# Fitting a nanobody to a GntR-type protein

How does a binder grip a helical surface where small nonpolar patches lie among aspartates and arginines? Covering a nonpolar patch releases water favorably, but covering a charge without giving it a partner is costly. This is the problem posed by our target, an HTH gntR-type domain-containing protein from Actinomycetota. All structures and binding outcomes here are computed predictions, and none has been measured.

Target sequence: MVRLDVVSVIDAVTADLRARVLSGDLPPGQALVETDVAGRYDVARPTAKAAIENLVRERLLERSAHKTARVMRLTPEDARDIYRSRAVIEAEALRVLARTRVVPPAARAANAEIAALTDASPRDAVDPDMRFHASLVDAIGSERTTRMYRSLVSEVVLCMSQVQGASLLPTEVIVAEHERLLELIEAGEGDAAAALLGEHIGRARERLVERLGGEPGPEASAPSSVLRASGGGEDTAGA

Starting nanobody: QVQLVESGGGLVQPGRSLRLSCAASGYTNSIYYAAWYRQAPGKQRELVASIEFFDYKKYADSVKGRFTISRDNGKNTVYLQMNSLKPEDTAVYYCNVSLGDYWGQGTQVTVSS

Predicted starting complex, target first:
């Protein structure tokens, strides 16, 4: 009998494996064998099987004809589809938020976290970048939209594990465009926010497609409409 | 070599607060999964709270609304904010980072009166 007030062993193993898949510690194509998982976590084999089945249901693993689950490998076409779906949901979230002009504090916090990164690893920006976008979607107050969007976020992170977390946009561009989105929300400019989001996501989408081995569309080389390219300083107005 | 060091435990009166910290030295990745467990004398270790990607958090029902897990990847540190402490919260608290591979030595929390 599973207690309702305690995170079960199955849930703990599932969460741990999910983090390994999304961090790239278990790379795309990696097999997850029930006996290996059971040994790793010192749990019964049925517990390991249930955790693997949870990840198959979440579409982080795919089950082969041999019934061996493997970390999902996403194609350039999958990446486009994921990013198109993101754009639809996120653009509507921006329009909803602009009607009330309320910026969620979590979005500001996530952007500040990105701005503070000084690391040599592009992977460190993936989580706070996706938390910025997710916080905007969450703020519209729709439980079903939130659940749907969380699945897309996981698939985005899974794509990024395939390119080893390489930054699709420079950190300064990300921060500046995120700040502009928040400004447009506060100004009640929902359609302008949605348009900027489309440019932001479209550039990232086509660069991801290229890194996954696909042929990028022209958006991959489009300049930021917010942050001007410059040989001078990053924060100068004339750049 | 990864080492986890918990701190912030102590003796407190019921209704008070404590903040536990777990510093992960030598850990080179961002913290994507972390958890706090506790073990009272004569009992098995139990999960108290966990945090995943995107700050998705889960709590044992006995601590919901009173405890908050968080992390700061800039400091490779995981926190447990423990409010409205009860005698039942008395235990050694352990942090776990990176998938069950790394455990701290534990920090004692005692809530008594």
């Amino acid at each position: 009998m599973v207690r309702l007030d305690v995170v079960s062993v199955i849930d703990a193993v599932t969460a741990d494996l999910r983090a390994r898949v999304l961090s790239g510690d278990l790379p795309p194509g990696q097999a997850l064998v029930e006996t290996d998982v059971a040994g790793r976590y010192d749990v019964a084999r049925p517990t390991a099987k249930a955790a693997i089945e949870n990840l198959v249901r979440e579409r982080l693993l795919e089950r082969s004809a041999h019934k061996t689950a493997r970390v999902m490998r996403l194609t350039p076409e999958d990446a486009r589809d994921i990013y198109r779906s993101r754009a639809v949901i996120e653009a509507e979230a921006l329009r909803v938020l602009a009607r009330t002009r309320v910026v969620p504090p979590a979005a500001r916090a996530a952007n500040a976290e990105i701005a503070a990164l000084t690391d040599a690893s592009p992977r460190d920006a993936v989580d706070p970048d996706m938390r910025f976008h997710a916080s905007l979607v969450d703020a519209i107050g729709s439980e079903r939209t939130t659940r749907m969007y969380r699945s897309l976020v996981s698939e985005v992170v899974l794509c990024m594990s395939q390119v080893q977390g390489a930054s699709l946009l420079p950190t300064e561009v990300i921060v500046a465009e995120h700040e502009r989105l928040l400004e447009l929300i506060e100004a009640g400019e929902g359609d302008a926010a949605a348009a900027l989001l489309g440019e932001h996501i479209g550039r990232a989408r086509e660069r991801l497609v290229e890194r996954l081995g696909g042929e990028p569309g022209p958006e991959a080389s489009a300049p930021s409409s917010v942050l001007r390219a410059s040989g001078g300083g990053e924060d100068t107005a004339g750049a | 070599q990864v080492q986890l060091v918990e701190s912030g435990g102590g003796l407190v009166q019921p209704g008070r607060s404590l903040r536990l910290s777990c510093a992960a030295s030598g850990y080179t990745n961002s913290i994507y999964y972390a958890a706090w467990y506790r073990q009272a004398p004569g009992k098995q270790r139990e999960l108290v709270a966990s945090i995943e990607f995107f700050d998705y958090k889960k709590y044992a029902d006995s601590v919901k609304g009173r405890f908050t897990i968080s992390r700061d990847n800039g400091k490779n540190t995981v926190y447990l904010q423990m409010n409205s402490l009860k005698p039942e919260d008395t235990a050694v608290y352990y942090c776990n980072v990176s998938l069950g591979d790394y455990w701290g030595q534990g920090t004692q929390v005692t809530v008594s009166s």

Residues are numbered sequentially along each chain, not by an antibody scheme. Every mutation is in the binder, and each mutant is compared with the parent sequence, the best design so far.

## 1. Position 54

Would F to L at position 54 disrupt binding to the target? No, it is predicted to enhance binding.

In CDR2, both side chains rest against target M130, R131 and V153, while the backbone hydrogen-bonds to target D127. Elsewhere, binder Y32 gains contact with target A19 and L22, and binder L99 loses its packing against target D16. Perhaps the smaller leucine lets neighboring loops settle better. L54 joins the parent sequence.

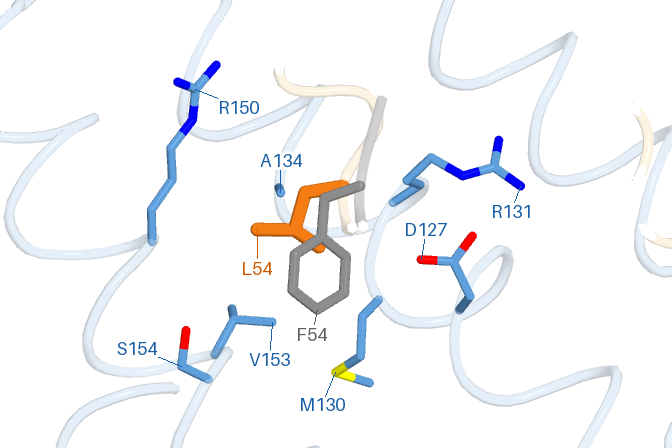
F to L at position 54, with the old side chain gray, the new one orange, and target residues including D127, M130, R131 and V153 blue. These views use one predicted model apiece and draw its polar contacts as dashes; the text counts only contacts that most of the models share.

## 2. Position 29

Can you say whether, after N to G at position 29, the binder attaches better? No, in the model it attaches about as before.

This CDR1 asparagine hydrogen-bonds to target D25, whereas glycine only grazes target D124. Binder L99 also loses contact with target R20. Neither loss appears costly, but with nothing gained, the parent sequence keeps N29.

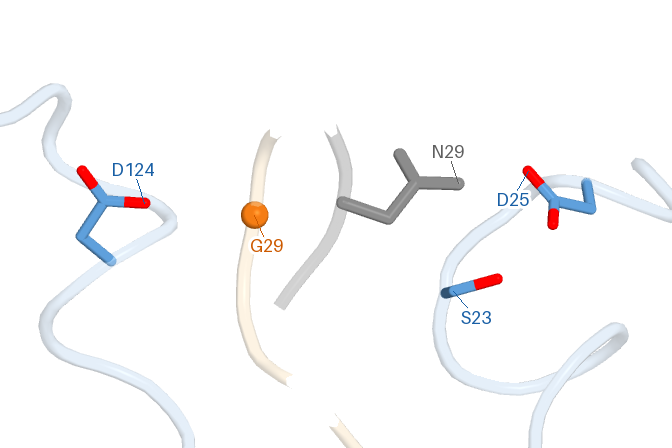
N to G at position 29, near target S23, D25 and D124.

## 3. Position 99

Does L to P at position 99 reduce binding? No, it increases predicted binding.

Leucine in CDR3 touches target R20 and makes a backbone hydrogen bond to target D16. Proline, which has no backbone NH, gives up that bond and lies against target A19, R20 and S23, while binder S98 takes over bonding to D16. Broader packing and a stiffer loop may both contribute. P99 is carried forward.

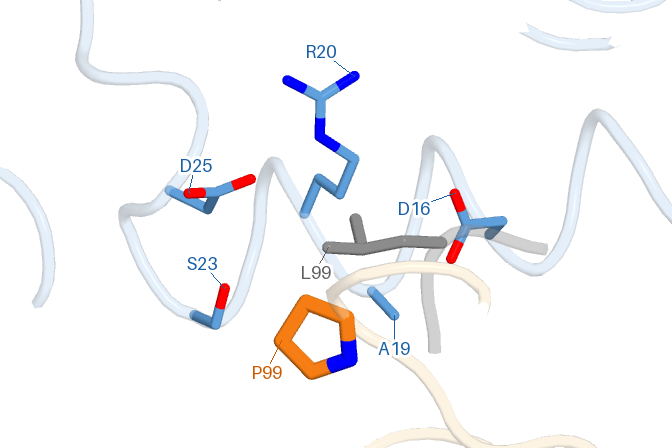
L to P at position 99, with the old binder overlaid on the new pose beside target D16, A19, R20 and S23.

## 4. Position 29

With P99 in place, does N to G at position 29 hurt binding? No, predicted binding is essentially unchanged.

The asparagine now has no lasting target contact to lose, and glycine again just brushes target D124. The parent sequence stays as it is.

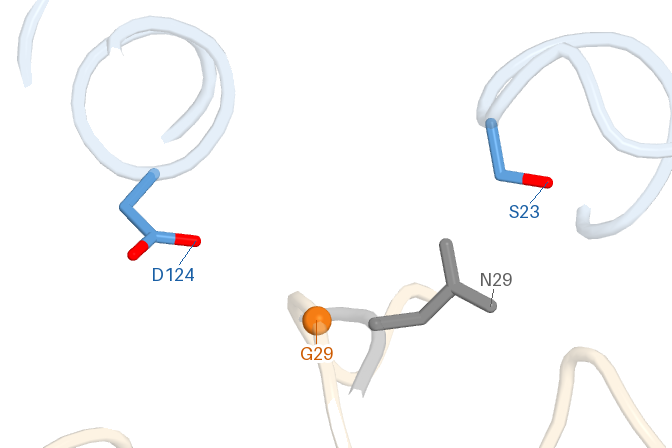
N to G at position 29, near target S23 and D124.

## 5. Position 56

Would Y to K at position 56 disrupt binding? Yes, predicted binding is severely disrupted.

This CDR2 tyrosine lies against target R150 and hydrogen-bonds to it. The mutant cannot be placed reliably on the target, so we have no new contacts to inspect. A plausible inference is that lysine removes a useful ring and brings a positive charge up to another one. Y56 stays.

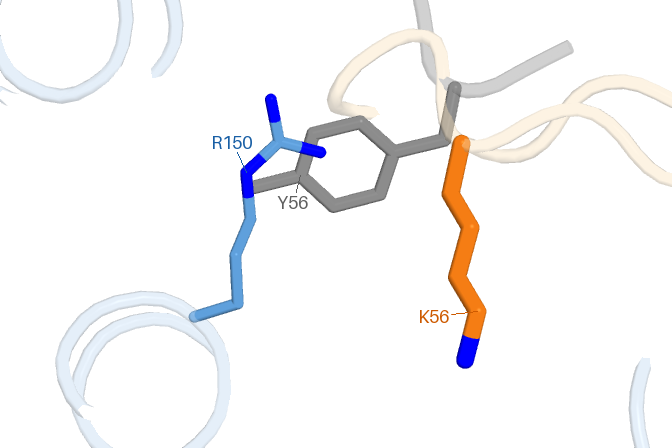
Y to K at position 56, beside target R150.

## 6. Positions 32 and 54

After Y to H at position 32 and L to K at position 54, does the binder attach better? No, it is predicted to attach far less well.

In the parent sequence, Y32 of CDR1 covers target A19, L22 and S23, and L54 sits against target M130, R131 and V153. No dependable bound arrangement emerges for the mutant. Lysine probably suits a greasy patch beside an arginine poorly, and histidine offers less surface than tyrosine, but we cannot apportion the blame. Neither is kept.

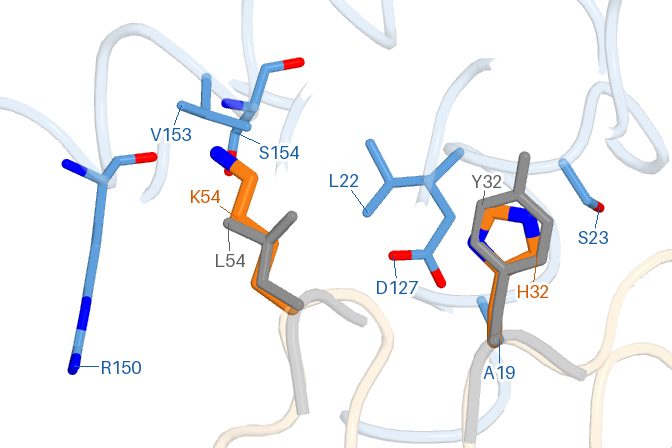
Y to H at position 32 and L to K at position 54, overlaid on the earlier design's pose near target A19, L22, S23, D127 and V153.

## 7. Position 100

Does G to R at position 100 reduce binding? Yes, it reduces computed binding.

This CDR3 glycine makes only glancing contact with target D16 and R20. Arginine adds a backbone hydrogen bond to target D16 and leans on target Y41, so the contacts alone do not explain the loss. The loop may depend on glycine's conformational freedom. We retain G100.

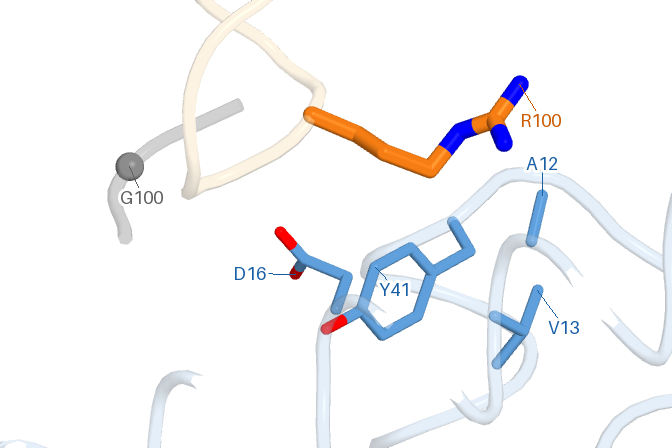
G to R at position 100, with the old binder overlaid on the new pose near target D16 and Y41.

## 8. Positions 32 and 56

Do Y to W at position 32 and Y to F at position 56 together hurt binding? Yes, they are predicted to hurt it.

Tryptophan keeps the contacts with target A19, L22 and S23 and also reaches target V157. Phenylalanine still lies against target R150 but lacks the hydroxyl for a hydrogen bond. The missing bond, the added bulk or both could be responsible. Both tyrosines stay.

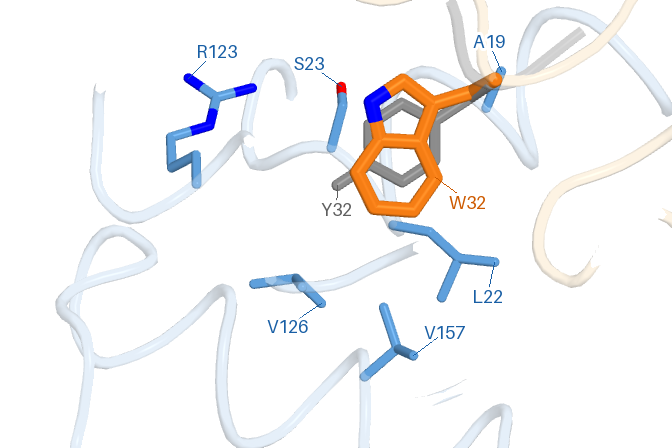
Y to W at position 32, among target A19, L22, S23 and V157.

## 9. Positions 33 and 56

Would Y to F at position 33 with Y to E at position 56 disrupt binding? Yes, modelled binding weakens.

Either ring at position 33, in CDR1, touches target A15. Glutamate replaces tyrosine's packing and hydrogen bond to target R150 with a salt bridge, and binder N29 gains a hydrogen bond to target R123. An exposed charge pair may be worth less than a ring against arginine, though the paired mutations leave that uncertain. Neither is carried forward.

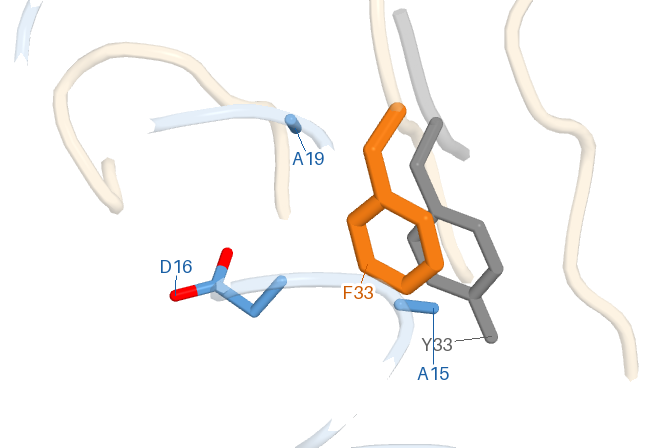
Y to F at position 33, beside target A15, D16 and A19.

## 10. Position 99

Can you say whether, after P to Y at position 99, the binder attaches better? No, it is expected to attach much less well.

Tyrosine abandons proline's contacts with target A19, R20 and S23 for packing and a backbone hydrogen bond at target D16, and binder S98 loses its own bond to that aspartate. Leucine makes a backbone bond there too and also trails proline, which suggests that proline's compact shape matters more. P99 remains.

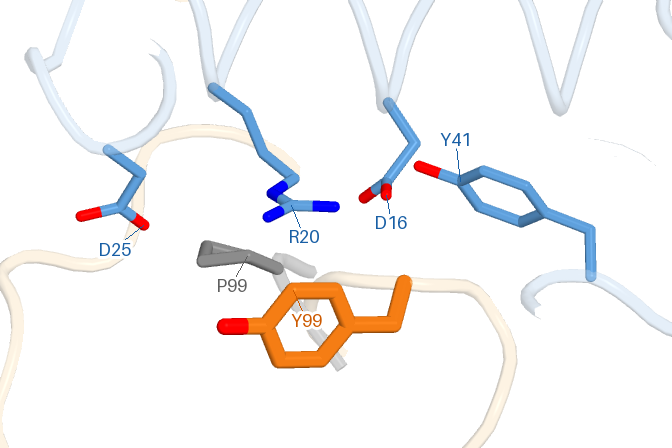
P to Y at position 99, with the old binder overlaid on the new pose near target D16, R20, D25 and Y41.

## 11. Position 29

Does N to D at position 29 reduce binding? No, predicted binding holds.

Asparagine has no steady partner here, and aspartate merely skims target R123 without forming a salt bridge. As with glycine, the position looks peripheral. The parent sequence is unchanged.

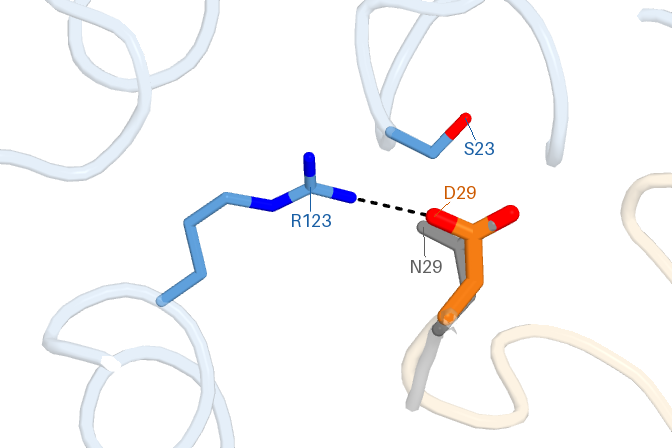
N to D at position 29, near target S23 and R123.

## 12. Position 98

Does S to Y at position 98 hurt binding? Yes, it hurts predicted binding badly.

This CDR3 serine touches target D16 and hydrogen-bonds to it. Tyrosine keeps those contacts, bonds to target R40 and spreads over target A19 and R20. Meanwhile binder F53 gains target M130, and binder Y32 loses target A19. The large ring may crowd its neighbors, though the contacts hardly explain so large a loss. S98 stays in the parent sequence.

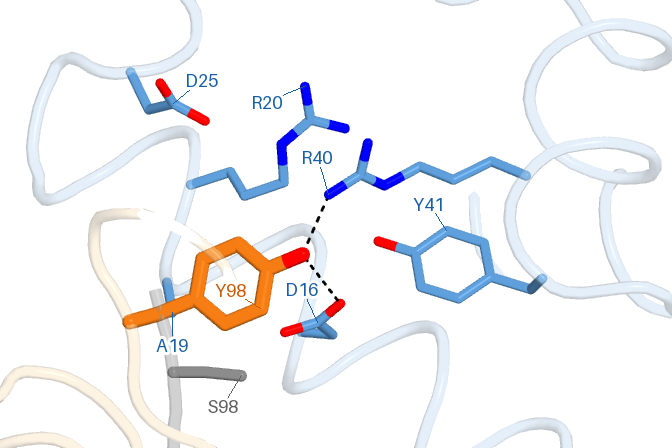
S to Y at position 98, among target D16, A19, R20 and R40.

## 13. Position 98

Would S to V at position 98 disrupt binding? No, it enhances binding in the prediction.

Valine gives up serine's hydrogen bond to target D16 and nestles against target A19 and R20. The backbone of binder G100 now bonds to target R20 and D25, and binder E52 touches target A15. A small nonpolar branch seems to seat the loop in a way that neither serine nor tyrosine does. V98 is adopted.

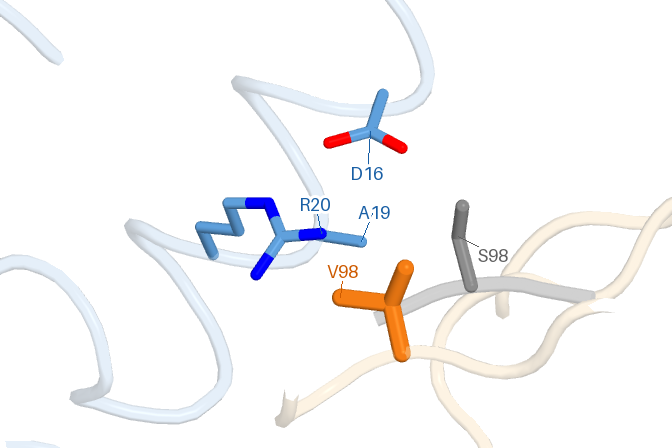
S to V at position 98, beside target D16, A19 and R20.

## 14. Positions 33 and 53

After Y to L at position 33 and F to L at position 53, does the binder attach better? Yes, it is predicted to attach better.

L33 preserves tyrosine's contacts with target A15, D16 and A19. In CDR2, L53 keeps target D127 and V157 but lets go of V126, and binder P99 loses contact with target D25. Leucines may fit these surfaces more comfortably than rings, but no new contact explains the gain, and neither mutation can be credited alone. Both are kept.

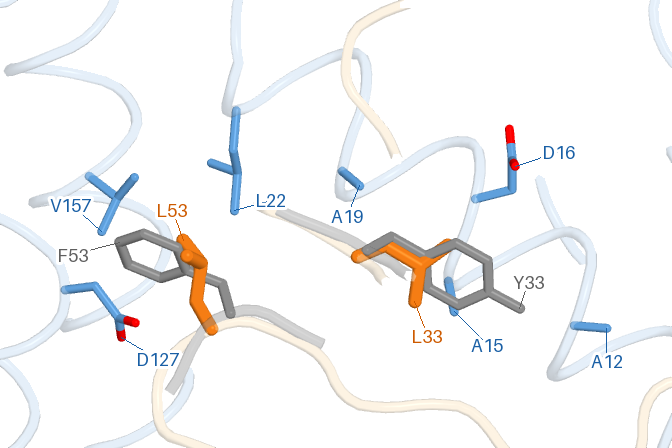
Y to L at position 33 and F to L at position 53, with target A15, D16, A19, D127 and V157.

## What the target asks of a binder

The best design overall carries L33, L53, L54, V98 and P99. It is predicted to bind far better than the starting nanobody, with a confidently modelled interface.

Final sequence: QVQLVESGGGLVQPGRSLRLSCAASGYTNSIYLAAWYRQAPGKQRELVASIELLDYKKYADSVKGRFTISRDNGKNTVYLQMNSLKPEDTAVYYCNVVPGDYWGQGTQVTVSS

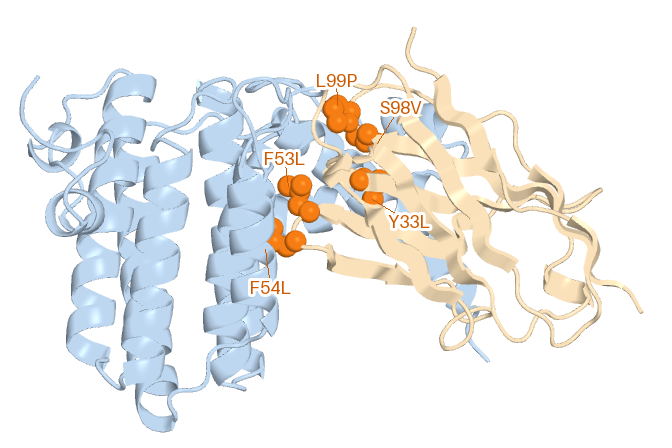
The whole final complex, with the target pale blue, the binder pale orange and side chains that differ from the start as orange spheres.

The predictions favor compact nonpolar side chains along the target helix from A15 to S23: valine at binder position 98, proline at 99 and leucine at 33, alongside the retained Y32. Glycine at 100 supplies backbone hydrogen bonds to target R20 and D25. On the patch around target D127, M130, V153 and V157, they favor leucine at 54 and at 53, although 53 is tested only together with 33.

Among the target's charges, they favor keeping binder Y56 against target R150, where its ring still packs in the final model although the hydrogen bond is gone. Binder E52 and R71 form salt bridges with target R18 and D127, respectively, but no mutant tests their worth. Position 29 appears to matter little.

The predictions argue against lysine at 56, tyrosine at 98 or 99 and arginine at 100, and less specifically against the pairs H32 with K54, W32 with F56, and F33 with E56. On this surface, they tend to favor a snug fit over added bulk or added charge.